A protein surface made of exposed loops and polar helix faces poses a difficult chemical problem. A binder must replace the hydrogen bonds that it strips from water while finding enough nonpolar surface to bury. The target here, an arsenate reductase from Methanocorpusculaceae, presents such a site to a nanobody. All structures and binding outcomes described below are computed predictions, not experimental measurements.

The target sequence is MPSILFLCTYNSVRSQIAEGVCRQLHPDWNINSAGVARGNISPYVVRCLEESGCDCSNMQAKHLTELPDQTYDVIIVLCENAWGARDHFPKTKKLLFHPIRSPEPWIGEDELSDYRRTRDELRQWMLDELSAVL

The starting nanobody is QVQLAESGGGLVQPGGSLRLSCSASGGTDSIYFMGWYRQAPGKQRELVASISTGSIVFTNYADSVKGRFTISRDNVEKRVYLEMNNLKPEDTAVYYCNAEDDYREYWGQGTQVTVSS

Here is the predicted structure of the unmutated complex.
Amino acid sequence: MPSILFLCTYNSVRSQIAEGVCRQLHPDWNINSAGVARGNISPYVVRCLEESGCDCSNMQAKHLTELPDQTYDVIIVLCENAWGARDHFPKTKKLLFHPIRSPEPWIGEDELSDYRRTRDELRQWMLDELSAVL
Amino acid sequence: QVQLAESGGGLVQPGGSLRLSCSASGGTDSIYFMGWYRQAPGKQRELVASISTGSIVFTNYADSVKGRFTISRDNVEKRVYLEMNNLKPEDTAVYYCNAEDDYREYWGQGTQVTVSS
């Protein structure tokens, strides 16, 4: 059973989307997310994930120091600023840098369009690439 | 509302040095990273360097600038500096100050750095 940690700066947007998508694709895997600072979960992220069937009632933004002491099979870093803290990450068998642009609520047709783009691109990336990383 | 002000760009010969400065003002208490991106004509904007503003220093550098550029900070004034040494023509770009809080990124207007004989 793979263990995966998604990291971004605040655990507000990108890493939460990644966790939500990955849990839907692999509900039996050990999937978590955190930030190098603790932010607040974006309501746009919650709405975007609920559209795809996420039960998002237990989502929380976390600092990486709040995580259980464990070794991960893969840590996936989704932004440049979080990458700078890599000497402070939990132990991992593999560390992957996959930077993505953070979605914005005013880009696209409506306030969720850019969040859906991010969700869908991460889903496709996980389908195409994630098993090769493990 | 966070505002960023850059200074220090200019024209320099290959092998020369420049120091960029950026200050942040307005609601800066939630800013956890500041840094520099650059964009050359026809290219995508890329990270040059970033530094955390908290008590523990985290830095990040693009591979192309490691060993030549140094980022530093003054947390009291919410100011960052980019010391650029051994400049090359490929460093020619508009350099943008960037700051990140838990909700969004903020960008300066940019400062031109030109490395040319």

Numbering is sequential along each chain and follows no antibody scheme. At the outset, the binder's CDR1 and CDR3 meet the target loops around Y10 and G39, while CDR2 and the framework meet the helical stretch from E80 to H88. Each mutant is compared with the parent, the best design so far.

The first mutant is F33L/D101M. In CDR1, F33 rests against the target's T9, V36 and N81, while D101 in CDR3 only grazes target Y10. Predicted binding deteriorates, and the model cannot place the binder reliably. Leucine may cover this patch less well than a flat ring, although the two mutations cannot be separated.

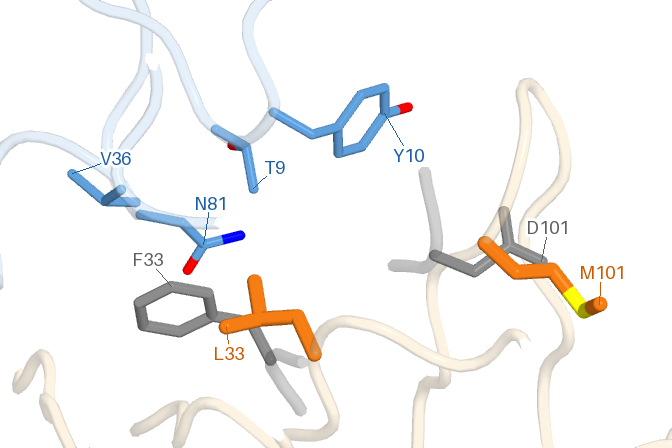
F33L/D101M is shown near target T9, Y10, V36 and N81, with old side chains gray, new ones orange and target residues blue. Dashes in these pictures mark polar contacts in a single prediction; the text follows the consensus of the predictions, so the two can differ.

E100Y/Y103F changes CDR3. Binder E100 hydrogen-bonds to target T9 and N81, engages Y10 through its backbone and forms a salt bridge with R14, whereas binder Y103 has no stable partner. The binder ends up with worse predicted binding and no dependable docking position. Loss of the carboxylate is the likelier cause, since tyrosine cannot pair with R14 in the same way.

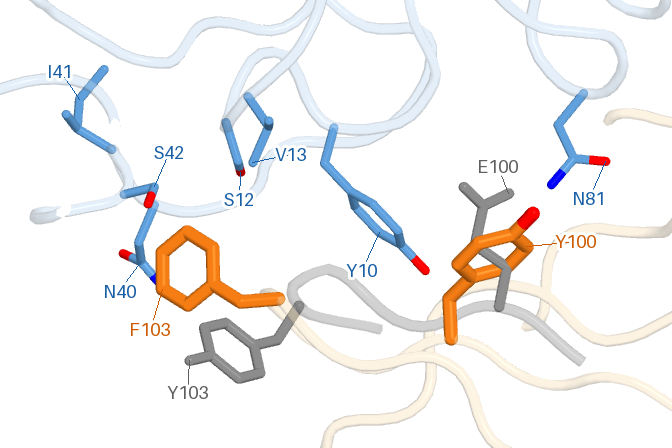
E100Y/Y103F is shown with target Y10, S12, V13, N40 and N81.

Y32I/D101W replaces the peripheral D101 together with CDR1's Y32, which lies against target Y10 and A37 and makes a backbone hydrogen bond to Y10. The modelled binder appears to hold the target less tightly, and its placement is uncertain. A β-branched isoleucine might disturb CDR1, or tryptophan might crowd CDR3.

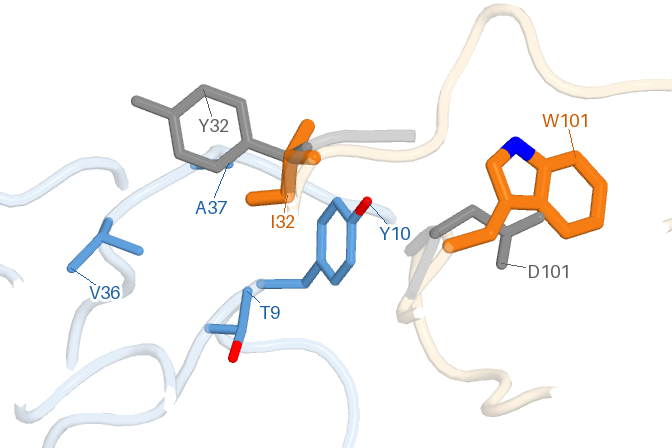
Y32I/D101W is shown with target T9, Y10, V36 and A37.

F33H/D101P again alters the ring over target T9, V36 and N81 and the aspartate beside Y10. Computed binding deteriorates, with no trustworthy complex. Histidine makes the ring more polar and proline restricts the CDR3 backbone, so either could be responsible.

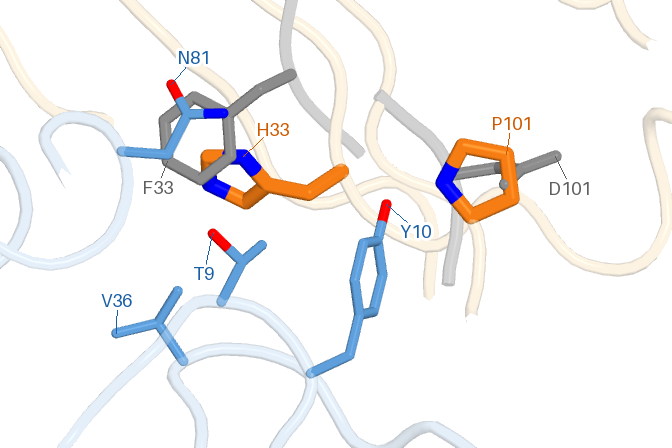
F33H/D101P is shown with target T9, Y10, V36 and N81.

D101L changes only the aspartate that skims target Y10. The binder is predicted to bind about as well as before, and the parent is retained. Leucine is just as peripheral. Binder D102 gains a hydrogen bond to S12 and Y103 reaches V13 and N40, but the bonds from Y32 to Y10 and from E100 to T9 lapse, as does D102's contact with G39. These shifts seem to cancel, and the charge at 101 appears dispensable.

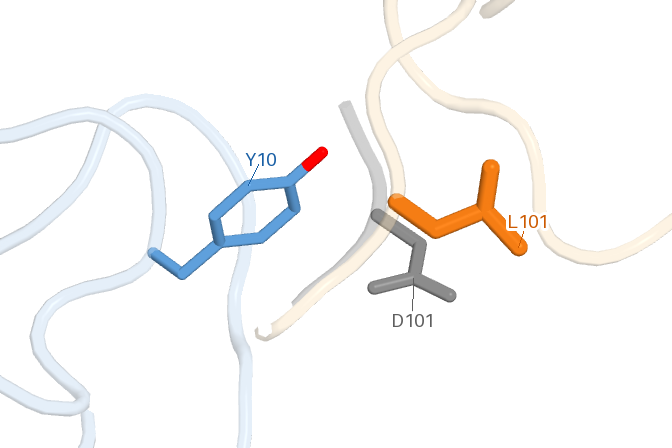
D101L is shown beside target Y10.

F33H now tests alone the ring that covers target T9, V36 and N81. The binder is predicted to bind less tightly and finds no settled orientation. Histidine is therefore sufficient for a loss, which suggests that this patch prefers a fully nonpolar ring.

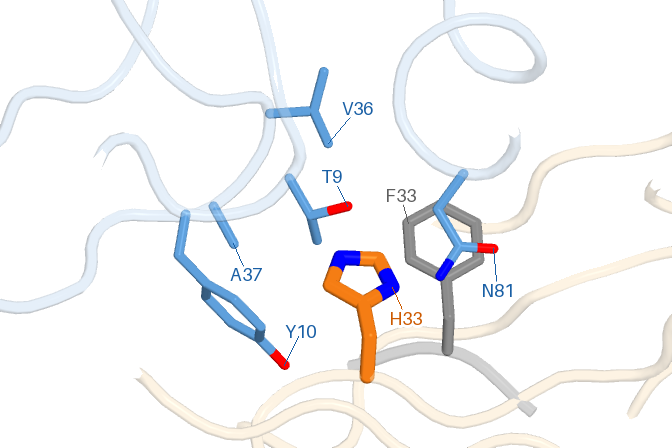
F33H is shown with target T9, Y10, V36, A37 and N81.

I31L/F33Y alters the same ring and its CDR1 neighbor I31, which brushes target Y10. Predicted binding deteriorates, and the complex is again poorly defined. The added hydroxyl may lack room or a partner, although leucine could also reshape the loop.

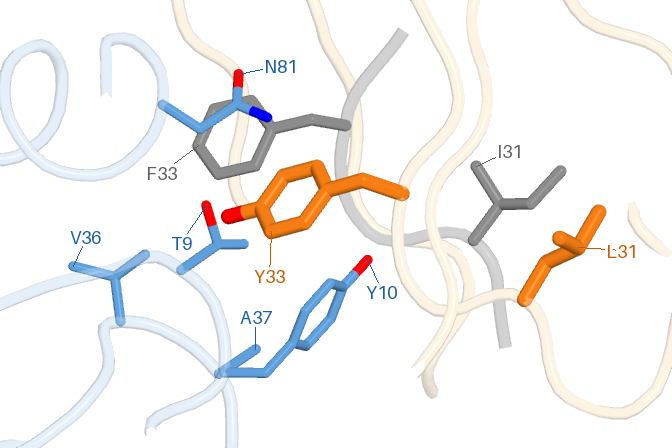
I31L/F33Y is shown with target T9, Y10, V36, A37 and N81.

S30N/D102Y spans two loops. In CDR1, S30 makes a backbone hydrogen bond to target Y10. In CDR3, D102 touches target Y10 and G39, hydrogen-bonds to N40 and binds S12 through its backbone. The binder ends up with better predicted binding, and this mutant becomes the parent. Both backbone bonds persist. Y102 lies across Y10, G39 and N40, giving up the hydrogen bond to N40, and binder Y103 settles against S12. A broad ring plausibly covers this glycine-containing loop better than aspartate does, though N30 may contribute.

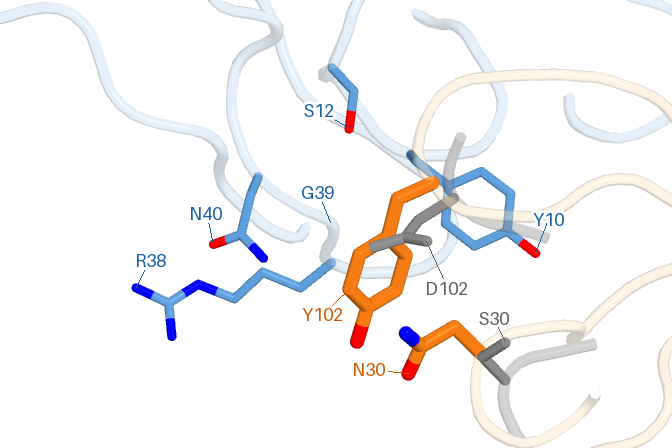
S30N/D102Y is shown with target Y10, S12, R38, G39 and N40.

N30D/D101P changes N30, with its backbone bond to target Y10, and D101, at the edge of the same tyrosine. The binder is predicted to bind far less tightly, without a credible docking mode. Proline may distort the backbone between binder E100 and Y102, but the new charge at 30 is also a candidate.

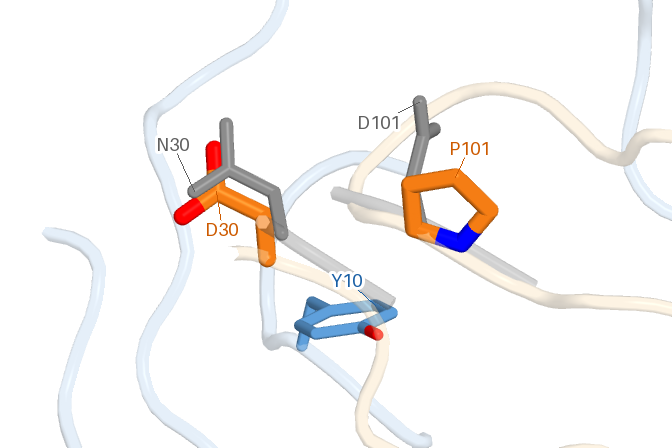
N30D/D101P is shown beside target Y10.

E100R/Y103W replaces the glutamate bound to target T9, Y10, R14 and N81, along with Y103, which now touches target S12, N40 and S42. Computed binding deteriorates sharply, and no reliable complex emerges. Arginine would put a positive charge next to R14, a likely source of repulsion, and the bulkier tryptophan may compound the problem.

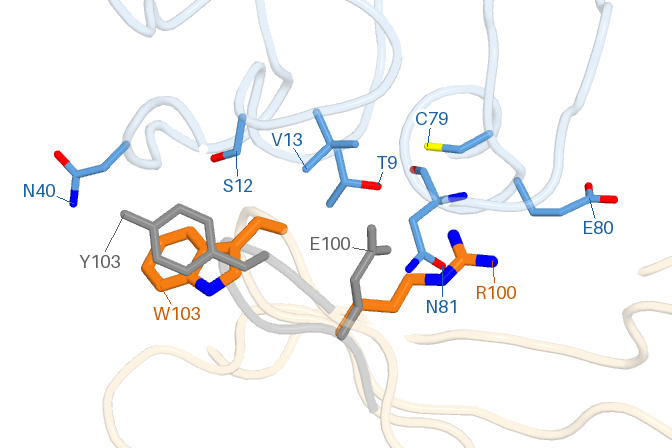
E100R/Y103W is overlaid on the parent's pose, with target T9, S12, V13, N40, C79, E80 and N81.

I31V/Y103H shortens the isoleucine at the fringe of target Y10 and changes the ring against S12, N40 and S42. The binder ends up with worse predicted binding. V31 remains marginal, while H103 keeps no lasting contact with the target. The smaller, more polar ring probably fails to span the loop surface, although valine's effect is not isolated.

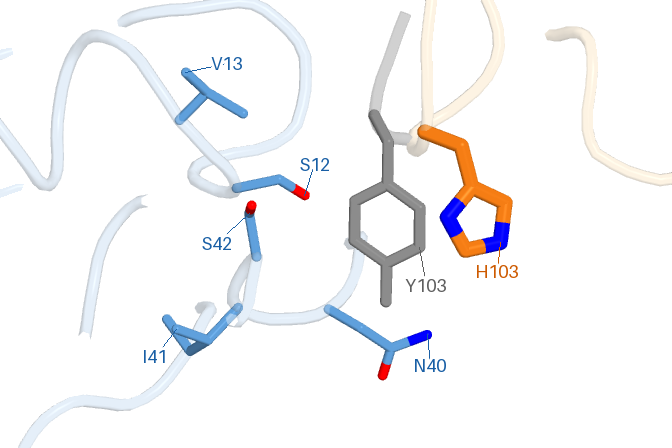
Y103H is shown with target S12, V13, N40, I41 and S42.

F58L/Y103R pairs the same tyrosine with CDR2's F58, which leans on A85 and H88 in the target helix. In the model, the binder appears to bind far less tightly and cannot be positioned with confidence. A flexible, charged arginine may be a poor substitute for a ring on these uncharged loop residues, but this mutant alone cannot assign the loss.

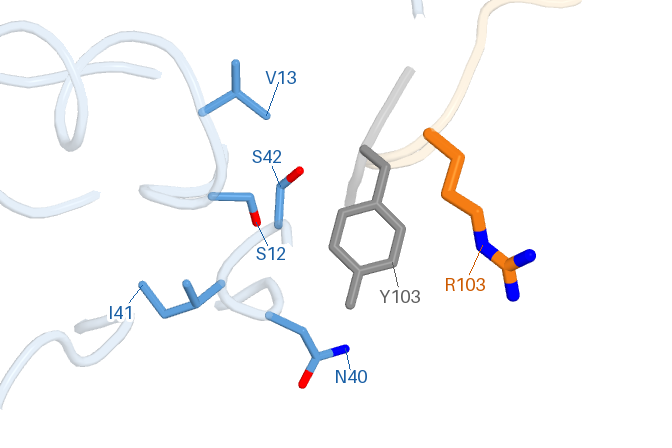
Y103R is shown with target S12, V13, N40, I41 and S42.

N30G/Y102G removes two side chains. N30 reaches target Y10 through its backbone, and Y102 covers Y10, G39 and N40 while its backbone binds S12. Predicted binding deteriorates greatly, leaving the complex unresolved. Glycine could in principle keep the backbone bonds, so lost ring surface and looser loops are the likelier explanations.

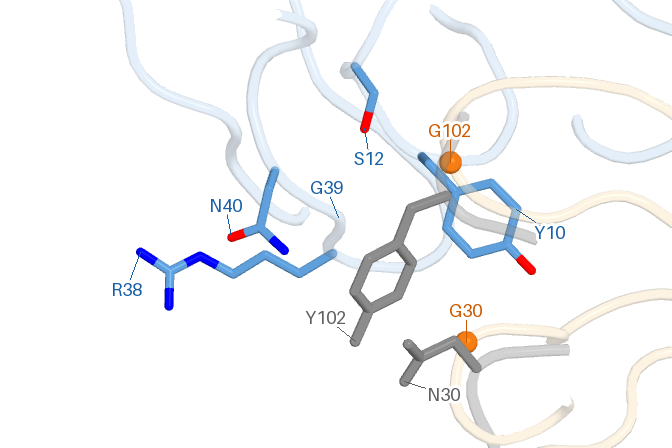
N30G/Y102G is shown with target Y10, S12, R38, G39 and N40.

S50A/Y103L removes the CDR2 hydroxyl that hydrogen-bonds to target N81 and the ring against S12, N40 and S42. The binder ends up with much worse predicted binding and no well-defined position. Leucine offers neither tyrosine's flat face nor its reach, which may matter here, though the share due to S50A is unknown.

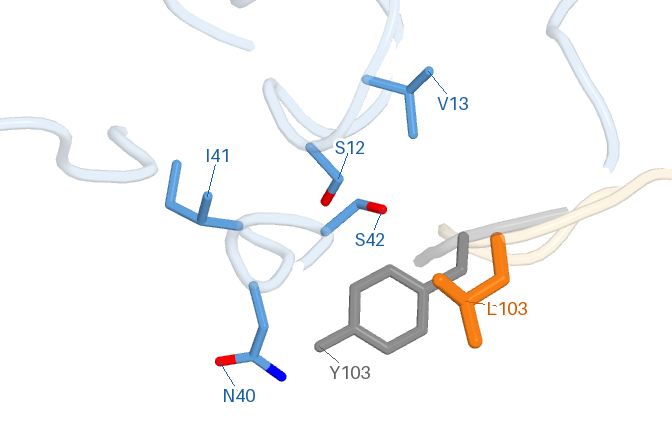
Y103L is shown with target S12, V13, N40, I41 and S42.

Y32R/F58L changes Y32, which touches target Y10 and bonds to it through the backbone, and F58, which rests on A85 and H88. The binder is predicted to bind more tightly, and this mutant becomes the parent. R32 preserves both interactions with Y10, presumably using its long aliphatic stem in place of the ring, while L58 only skims the helix. In the framework, Y37 gains contact with target E80 and N60 loses its bond to the E80 backbone. These contacts do not clearly explain the gain. Leucine's acceptability here does, however, point to Y103R as the likelier liability in F58L/Y103R.

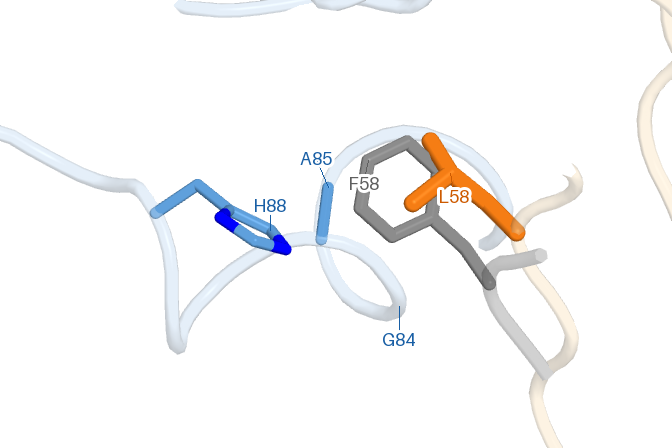
F58L is shown with target G84, A85 and H88.

S52I changes a CDR2 serine that makes no persistent contact with the target. Predicted binding improves greatly, and the mutation is carried forward. I52 nestles against target V36 and A37, probably burying nonpolar surface that serine could not cover. The interface also adjusts: binder F33 trades V36 for Y10, Y37 hydrogen-bonds to N81, and the L47 backbone bonds to E80. Binder Y103 eases off N40 and S50 releases N81, so that serine's bond is evidently not essential in this arrangement.

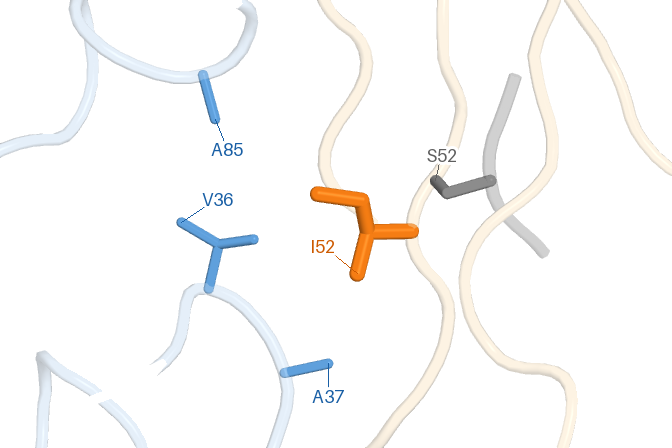
S52I is shown with target V36, A37 and A85.

I52T/Y102F alters the isoleucine on target V36 and A37 and the tyrosine over Y10, G39 and N40. The binder ends up with far worse predicted binding. T52 no longer holds the target, while F102 keeps Y10, G39 and the backbone bond to S12 but loses N40. Binder S50 returns to N81 and Y103 to N40, and the bonds from Y37 to N81, L47 to E80 and F33 to Y10 disappear. This largely undoes the preceding rearrangement, implicating the smaller, polar threonine, although the missing tyrosine hydroxyl may also count.

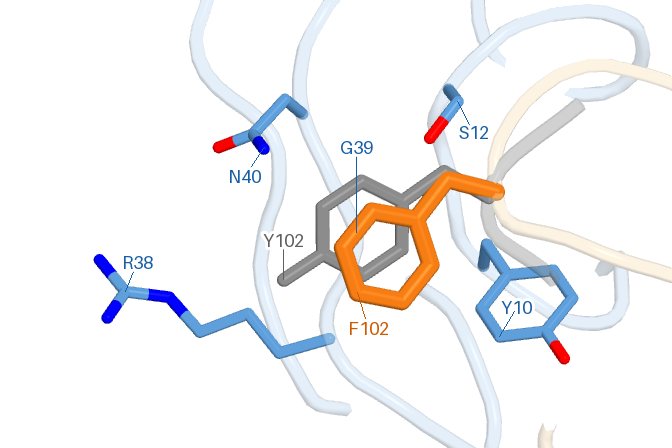
Y102F is shown with target Y10, S12, R38, G39 and N40.

F33R/D101M changes F33, now against target T9, Y10 and N81 with a backbone bond to Y10, and the peripheral D101. The binder is predicted to bind far less tightly, and its orientation is undetermined. Arginine would bring a charge into a spot filled by a nonpolar ring, probably at a desolvation cost, though methionine's role is not isolated.

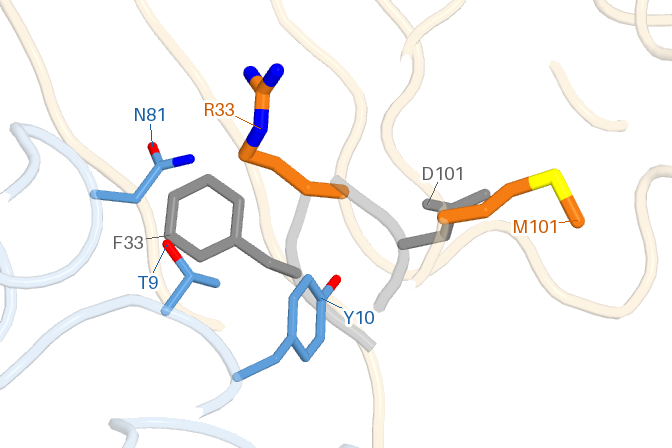
F33R/D101M is shown with target T9, Y10 and N81.

The best design overall is S30N/Y32R/S52I/F58L/D102Y, which is predicted to bind far better than the starting nanobody and has a confidently modelled interface. Its sequence is QVQLAESGGGLVQPGGSLRLSCSASGGTDNIRFMGWYRQAPGKQRELVASIITGSIVLTNYADSVKGRFTISRDNVEKRVYLEMNNLKPEDTAVYYCNAEDYYREYWGQGTQVTVSS

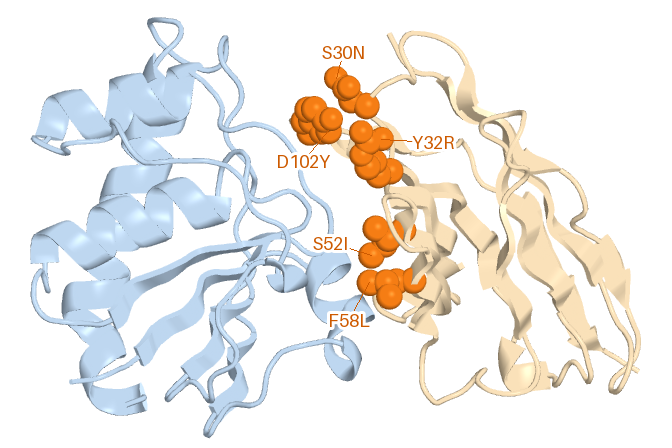
The final complex is shown with the target pale blue, the binder pale orange and the side chains that differ from the start as orange spheres.

The predictions favor a binder that surrounds target Y10 with a polar anchor and well-fitted nonpolar side chains. Glutamate at binder position 100 pairs with R14 and hydrogen-bonds to T9 and N81, while phenylalanine at 33 covers T9, Y10 and N81. Isoleucine at 52, against V36 and A37, gives the clearest single gain. Tyrosines at 102 and 103 suit the loop surface formed by S12, G39, N40 and S42. On the target's helical side, binder Y37, N98 and E105 hydrogen-bond to N81, N60 bonds to H88 and K66 pairs with D87, although none of these was mutated.

There is some latitude at binder positions 32, 58 and 101, where arginine, leucine and leucine, respectively, are tolerated. The predictions argue against polar or charged replacements for F33, loss or reversal of the charge at 100, a small polar residue at 52, replacement of Y103, and glycine or proline in the contacting loops. Most of these cautions rest on paired mutations and are less certain than the evidence for keeping F33 and placing isoleucine at 52.